The target is the BQ2448_7271 protein from Microbotryum, possibly a single domain of it.

Target sequence: MPVQSIKSEAQYKEIVGASGLTAIQFIAPWDEASKSLAPKFEGYSLSKNFSNVKFYKADINEHEDIGMASGVKNHTFRFLKDGQVKAEFKGDNYAALEASRNCPTGINPLY

Starting minibinder: QYNEEEVIELLEELFDVVEEIEELLLENEDDPEERIEELEEELEERMEELLKRKVDDEVILYVLKIPLMFDNVVDEIRRRQ

A model of the two together, with the target as the first chain:
């Protein structure tokens, strides 16, 4: 399934409340990683390995209401199962990335 | 089926590949592209191994998250060149 744009807060709330597997890229146009990772995210959306995942994107600058409803302030990937956030990746936080690399305790990789 | 330990080990191997690309970033190598390609191949191979197994849906989300983490580091390495 190609990556679908989320255009409103109401649509966002419906999507995050859905059953099954959901991946959302929250795009921050001031962030270089948003631009460079978007085509890679699109590529995964077309892979049969992830055919059971519904892929979305939301521009949090264009849709400030989505940014407020989600609590996302910068480029973020959010991964949900049955309406629950299971994992999250903030694309520009190298301090958290470094901590994850050096200390697997306290962070479950299956979150 | 009880393949939980194999799945955990494969996930740890994927995170080890992310750790290796993070180390490449911190070393700030002059010509990192050959090493990047090696690690990309390793990541793809280990992802394929994991995806051949019957895994919980939640594991699928990690298999999606990990290559995005990896690609983010690659993009930063290239930005610093």
């Amino acid at each position: 399934m190609p990556v679908q744009s989320i255009k409103s807060e109401a649509q966002y709330k419906e999507i995050v409340g859905a059953s099954g597997l959901t991946a959302i890229q929250f795009i921050a146009p001031w962030d270089e990683a948003s631009k460079s990772l978007a085509p890679k995210f699109e590529g995964y959306s077309l892979s049969k390995n992830f055919s059971n995942v519904k892929f979305y994107k939301a521009d949090i600058n264009e849709h400030e209401d989505i940014g407020m409803a989600s609590g996302v302030k910068n480029h973020t990937f959010r991964f949900l199962k049955d309406g629950q956030v299971k994992a999250e990746f903030k694309g520009d936080n190298y301090a958290a990335l470094e901590a994850s690399r050096n200390c697997p305790t306290g962070i479950n990789p299956l979150y | 089926q009880y393949n939980e330990e194999e799945v955990i080990e494969l996930l740890e191997e994927l995170f080890d590949v992310v750790e290796e690309i993070e180390e490449l970033l911190l070393e700030n190598e002059d010509d990192p592209e050959e090493r990047i390609e090696e690690l990309e191949e390793e990541l793809e191979e280990r992802m394929e191994e994991l995806l051949k197994r019957k895994v919980d849906d939640e594991v699928i989300l990690y298999v999606l998250k990990i290559p995005l983490m990896f690609d983010n580091v690659v993009d930063e390495i290239r930005r610093r060149q």

All structures and binding outcomes here are predictions from computer models of the complex, and none is measured.

## Variant 1: I8Q+V55I

Neither binder residue, I8 in helix 1 or V55 in a loop, keeps steady contact with the target. The prediction is essentially unchanged, and the starting sequence remains the working design. Q8 reaches target P109 and L110 to no evident benefit, while I55 stays out of the interface.

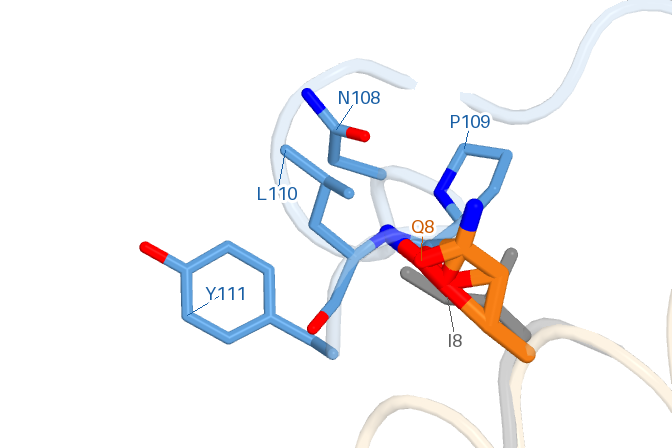
I8Q near target P109 and L110, with the old side chain in gray, the new one in orange and target residues in blue. In every panel, a dashed line is a polar contact in that particular model; a bond that most other predictions lack is treated as absent in the text.

## Variant 2: E22K+V63L

Binder E22, in helix 1, rests against target L97, and V63, in helix 3, against target F50. The variant comes out ahead in the prediction and becomes the working design. K22 keeps the L97 contact and adds a hydrogen bond to its backbone, while L63 still meets F50. The new bond may help, as may removing an acid near target E98, but neither mutation is tested alone.

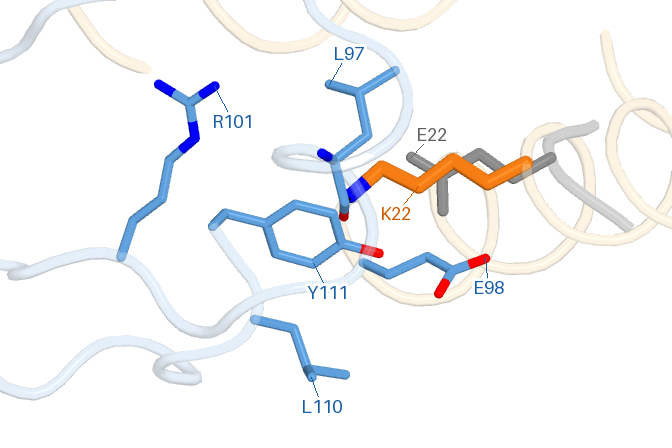
E22K with target L97, E98 and R101.

## Variant 3: L68V+D71M+V73F

In helix 3, L68 sits among target F41, Y44, F77, F79 and F89. D71 touches target K40, and V73 grazes target Y94 and L97. The modelled interface deteriorates sharply. V68 reaches only F77 and F89, M71 stays against K40, and F73 finds no stable partner. Valine is probably too short for the aromatic pocket, though the other mutations may share the blame.

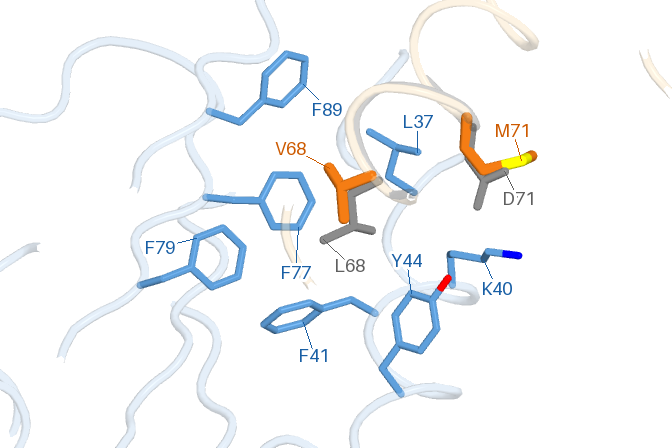
L68V+D71M with target K40, F41, Y44, F77, F79 and F89.

## Variant 4: E19D+L64D+V73T

Binder L64, in helix 3, nestles among target Y44, F50, V53, F55 and F79, whereas E19 and V73 only brush the target around L97. The predicted effect is strongly negative, and no reliable binding arrangement emerges. The likeliest cause is D64, since burying a carboxylate among nonpolar groups strips away its water without compensation.

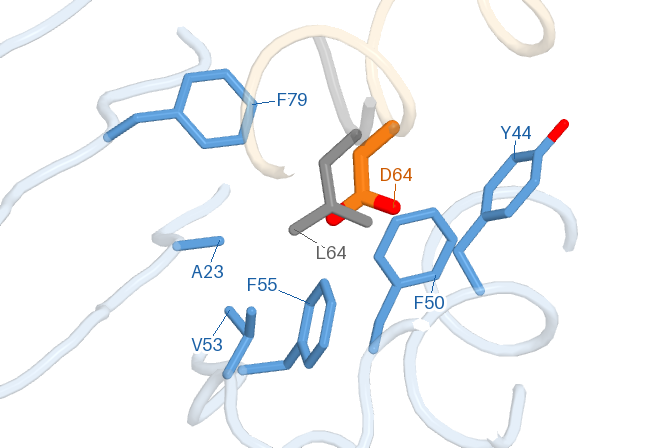
L64D amid target Y44, F50, V53, F55 and F79.

## Variant 5: F15Y+E19L+L64H

Position 64 changes again, alongside helix 1 residues F15, which has no regular target contact, and E19, which skims target L97. This variant comes out behind in the prediction. Y15 and L19 make no lasting contacts, while H64 still meets target Y44, F50, F55 and F79. A largely neutral ring may be easier to bury than aspartate, yet more polar than this pocket prefers.

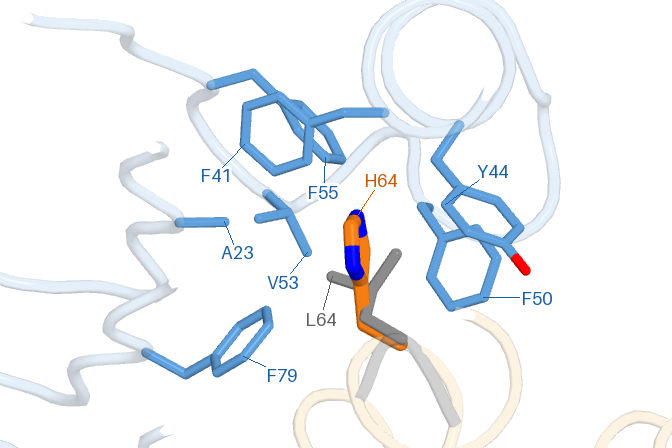
L64H among target Y44, F50, V53, F55 and F79.

## Variant 6: L11F+R79D

Binder L11 touches target I107. R79, late in helix 3, forms a salt bridge with target E32 and a hydrogen bond with target Y94. The modelled interface deteriorates greatly. Neither new residue holds a contact, and the binder shifts. Putting an acid where E32 had a positive partner plausibly contributes, although F11 cannot be ruled out.

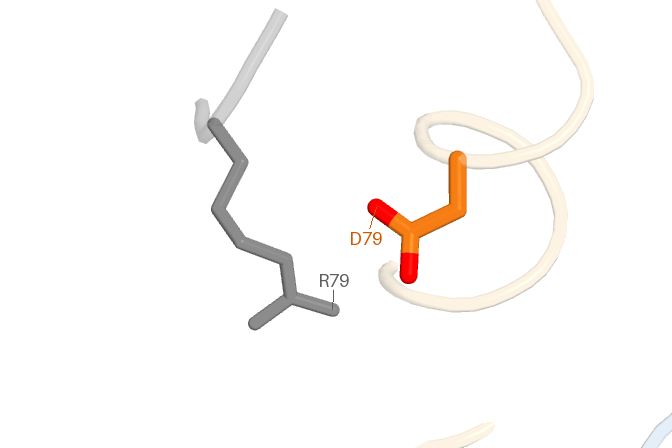
R79D with the old binder superimposed on the new pose, and no target residue near enough to draw.

## Variant 7: L61F+Y62I+M69N

Along helix 3, L61 lies against target L21, F79, L80 and K86, Y62 against target I107, and M69 against target F89. The variant falls far behind in the prediction. F61 and N69 keep their partners, but I62 loses contact, the binder moves, and K65 gives up its hydrogen bond to the target E88 backbone. The bulkier F61 may displace the helix, though the cause is not isolated.

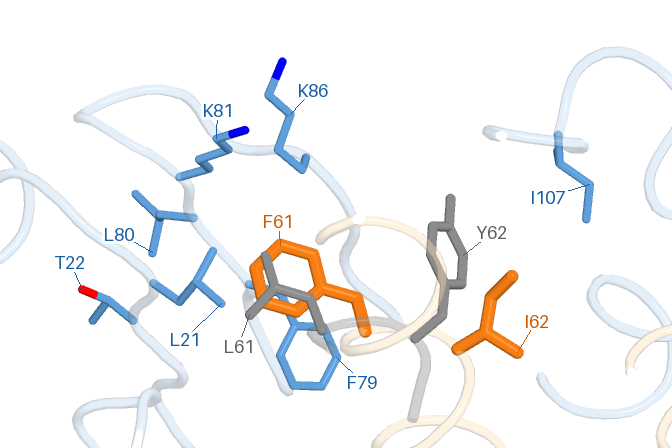
L61F+Y62I with target L21, F79, L80, K86 and I107.

## Variant 8: N72F+D75Y

Binder N72 touches target L37, F89 and G91, hydrogen bonding to the G91 backbone. D75 forms a hydrogen bond with target S36 and a salt bridge with target K40. The predicted effect is about neutral, so the working design stands. F72 spreads further, onto target A33, D92, N93 and A96, and Y75 covers target E32, A33 and S36. The added packing seems only to offset the lost polar bonds.

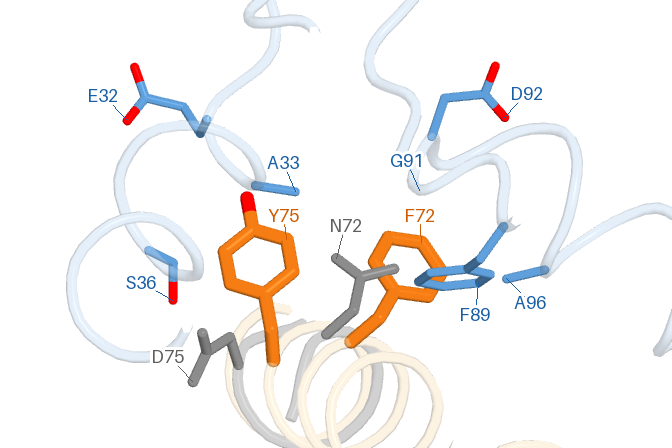
N72F+D75Y with target E32, A33, S36, F89 and G91.

## Variant 9: L64E+N72T

These mutations replace the binder leucine beside target F50 and F55 and the asparagine bonded to target G91. The predicted effect is heavily negative, with no dependable placement of the binder. As with aspartate, a buried charge at 64 is the probable reason, and the part played by T72 is unknown.

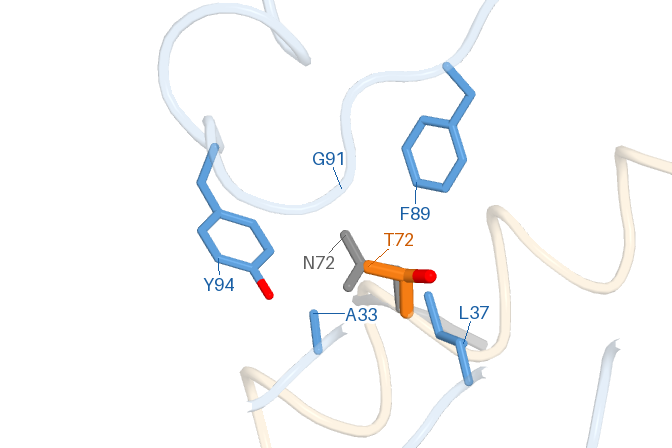
N72T near target L37, F89 and G91, with the variant superimposed on the earlier design's pose.

## Variant 10: L26I+I60K+L64R

Binder L26 lightly touches target E98, I60 rests on target L21 and F50, and L64 fills the neighboring aromatic pocket. The variant comes out far behind in the prediction, again without a trustworthy pose. Positive charge appears to suit this hydrophobic surface no better than negative charge, though K60 and R64 cannot be judged separately.

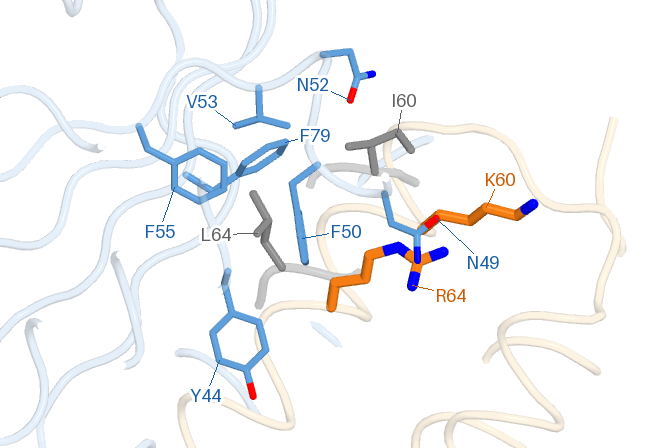
I60K+L64R with target Y44, F50, V53, F55 and F79.

## Variant 11: L51K+D57S+E58D

L51, in helix 2, touches target N49. At the start of helix 3, D57 meets target L21 and K81, and E58 meets target K86. The modelled interface deteriorates. K51 stays on N49, S57 hydrogen bonds to K81, and D58 trades K86 for a salt bridge with K81. Losing an acid and adding a lysine near these target lysines may be unfavorable, but the contacts give no clear explanation.

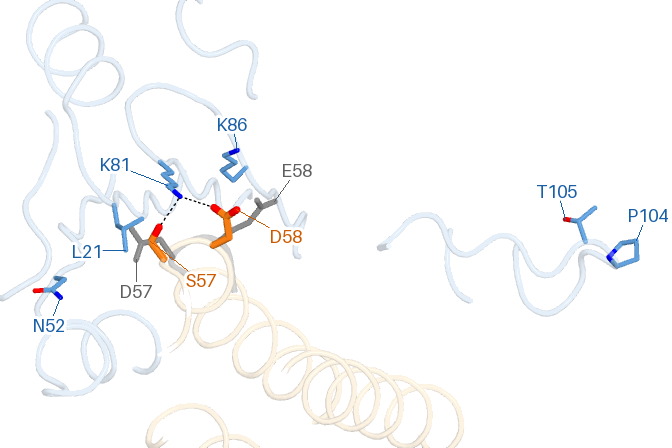
D57S+E58D near target L21, K81 and K86.

## Variant 12: E58Y+K65R

Binder E58 touches target K86. K65 lies across target F79 and F89 and hydrogen bonds to the backbone at target E88 and Y111. The predicted effect is negative. Y58 turns to target P109, while R65 touches target F79 and A87 without those bonds. Arginine keeps the charge, but its broad, flat tip may not fit where lysine's does. Removing the acid at 58 could also matter.

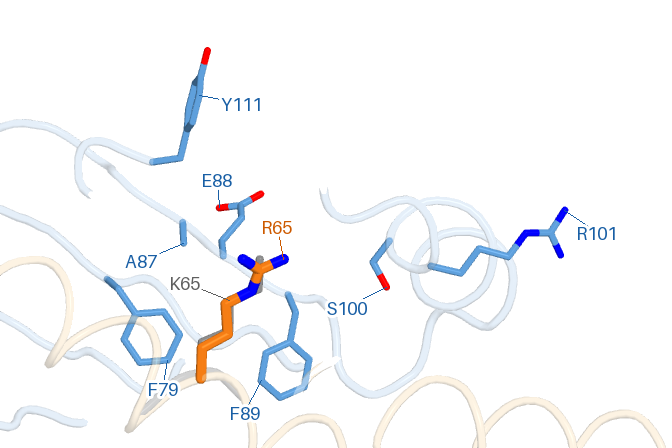
K65R with target F79, A87, E88, F89 and Y111.

## Variant 13: M47E+L63A+P67K

M47, in helix 2, has no consistent target contact. In helix 3, L63 touches target F50 and P67 touches target Y44. The modelled interface improves, and this becomes the working design. E47 hydrogen bonds to target N49, A63 withdraws from the target, and K67 spans Y44 and F50. Binder D71 also gains a hydrogen bond to Y44. Replacing a mid-helix proline may steady the helix, and lysine's long stem can lie against aromatic rings, but the credit belongs to the set.

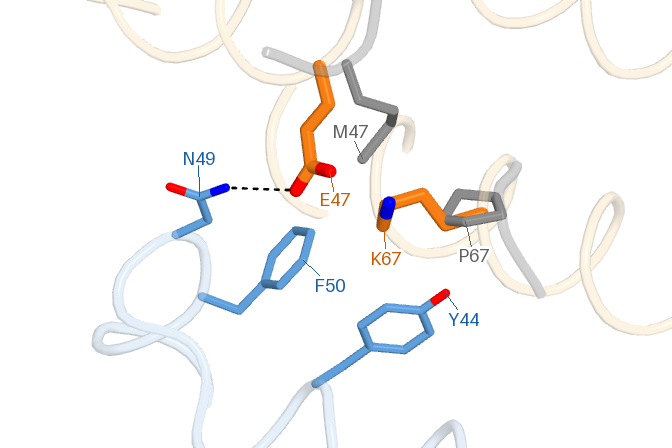
M47E+P67K with target Y44, N49 and F50.

## Variant 14: I60T+M69Y

Binder I60 contacts target L21 and F50, and M69 contacts target F89. The variant comes out behind in the prediction. T60 keeps F50 but loses L21, while Y69 adds target Y94 and L97, with a hydrogen bond to the Y94 backbone. The smaller, more polar threonine may cost more than tyrosine gains, or tyrosine may itself fit poorly.

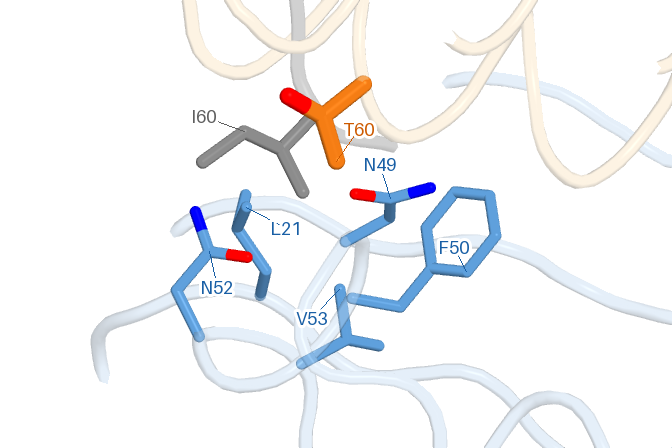
I60T with target L21 and F50.

## Variant 15: L51V+L68Y+N72D

Binder L51 touches target N49, and L68 occupies the pocket around target F41 and F79. N72 lies on target L37 and F89, now hydrogen bonding to target N93. The predicted effect is strongly negative. V51 keeps its contact. Y68 hydrogen bonds to target H75 but loses F41 and F79, and D72 loses the N93 bond. Tyrosine may be too large and polar for the pocket, and a charge beside L37 and F89 may add to the cost.

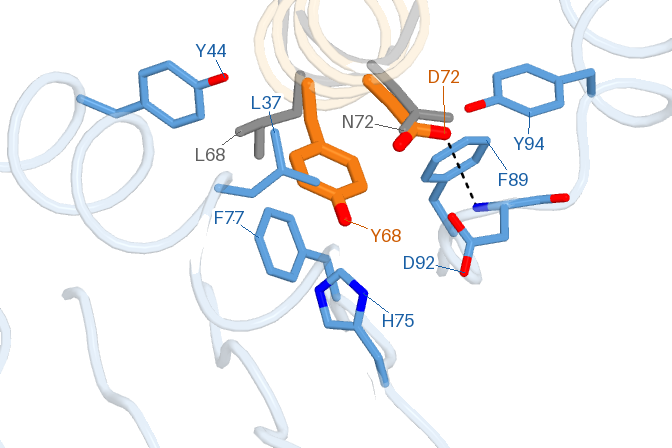
L68Y+N72D with target L37, Y44, H75, F77 and F89.

## Variant 16: D57E+E58D

Binder D57 touches target L21 and K81, and E58 forms a salt bridge with target K86. The prediction hardly moves, and the working design is retained. E57 keeps the same partners, while D58 pairs with both lysines. Side-chain length seems to matter little here when both charges are preserved.

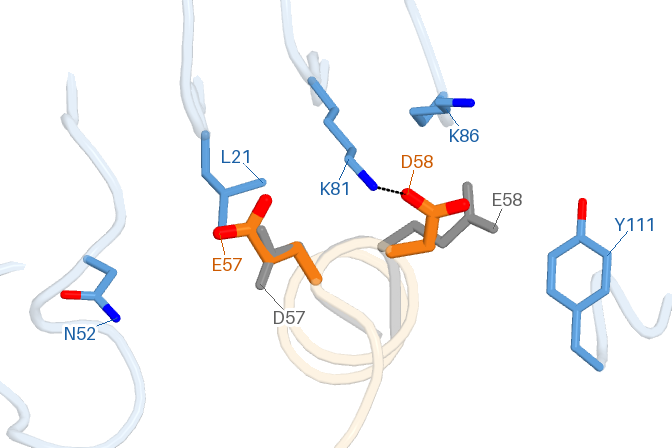
D57E+E58D with target L21, K81 and K86.

## What the predictions favor

The best design is variant 13, which differs from the start by E22K+M47E+V63A+P67K. It comes out ahead of the start in the prediction, and its interface is modelled with confidence.

Final sequence: QYNEEEVIELLEELFDVVEEIKELLLENEDDPEERIEELEEELEEREEELLKRKVDDEVILYALKIKLMFDNVVDEIRRRQ

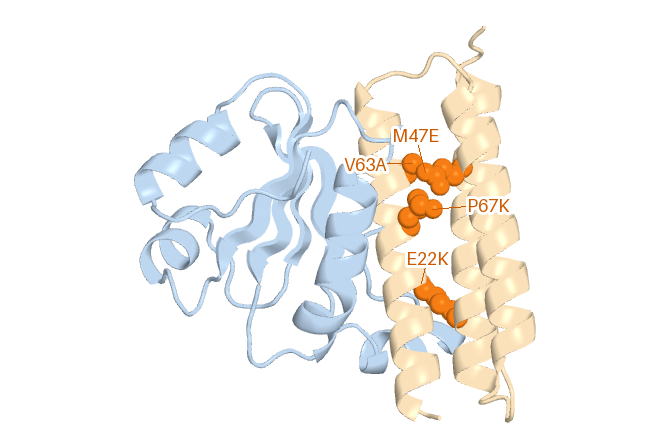
The final complex, with the target in pale blue, the binder in pale orange and side chains that differ from the start as orange spheres.

Helix 3 carries most of the interface. The predictions favor medium-sized aliphatic side chains at binder I60, L61, L64 and L68, against the hydrophobic surface running from target L21 and F50 to F77 and F89. Every variant altering one of these falls behind, though always with other mutations present.

Around that core, the models favor lysine at binder 65 for the target E88 backbone, acids at 57 and 58 near target K81 and K86, and arginine over aspartate at 79 near target E32. Binder K22, E47 and K67 arrive in improving combinations, and position 63 can be small. Positions 72 and 75 accept either the original polar pair or an aromatic pair.

The main thing to avoid is charge in the core, especially at binder 64. The predictions also discourage shrinking or enlarging the core side chains, or giving up their fit for an extra hydrogen bond.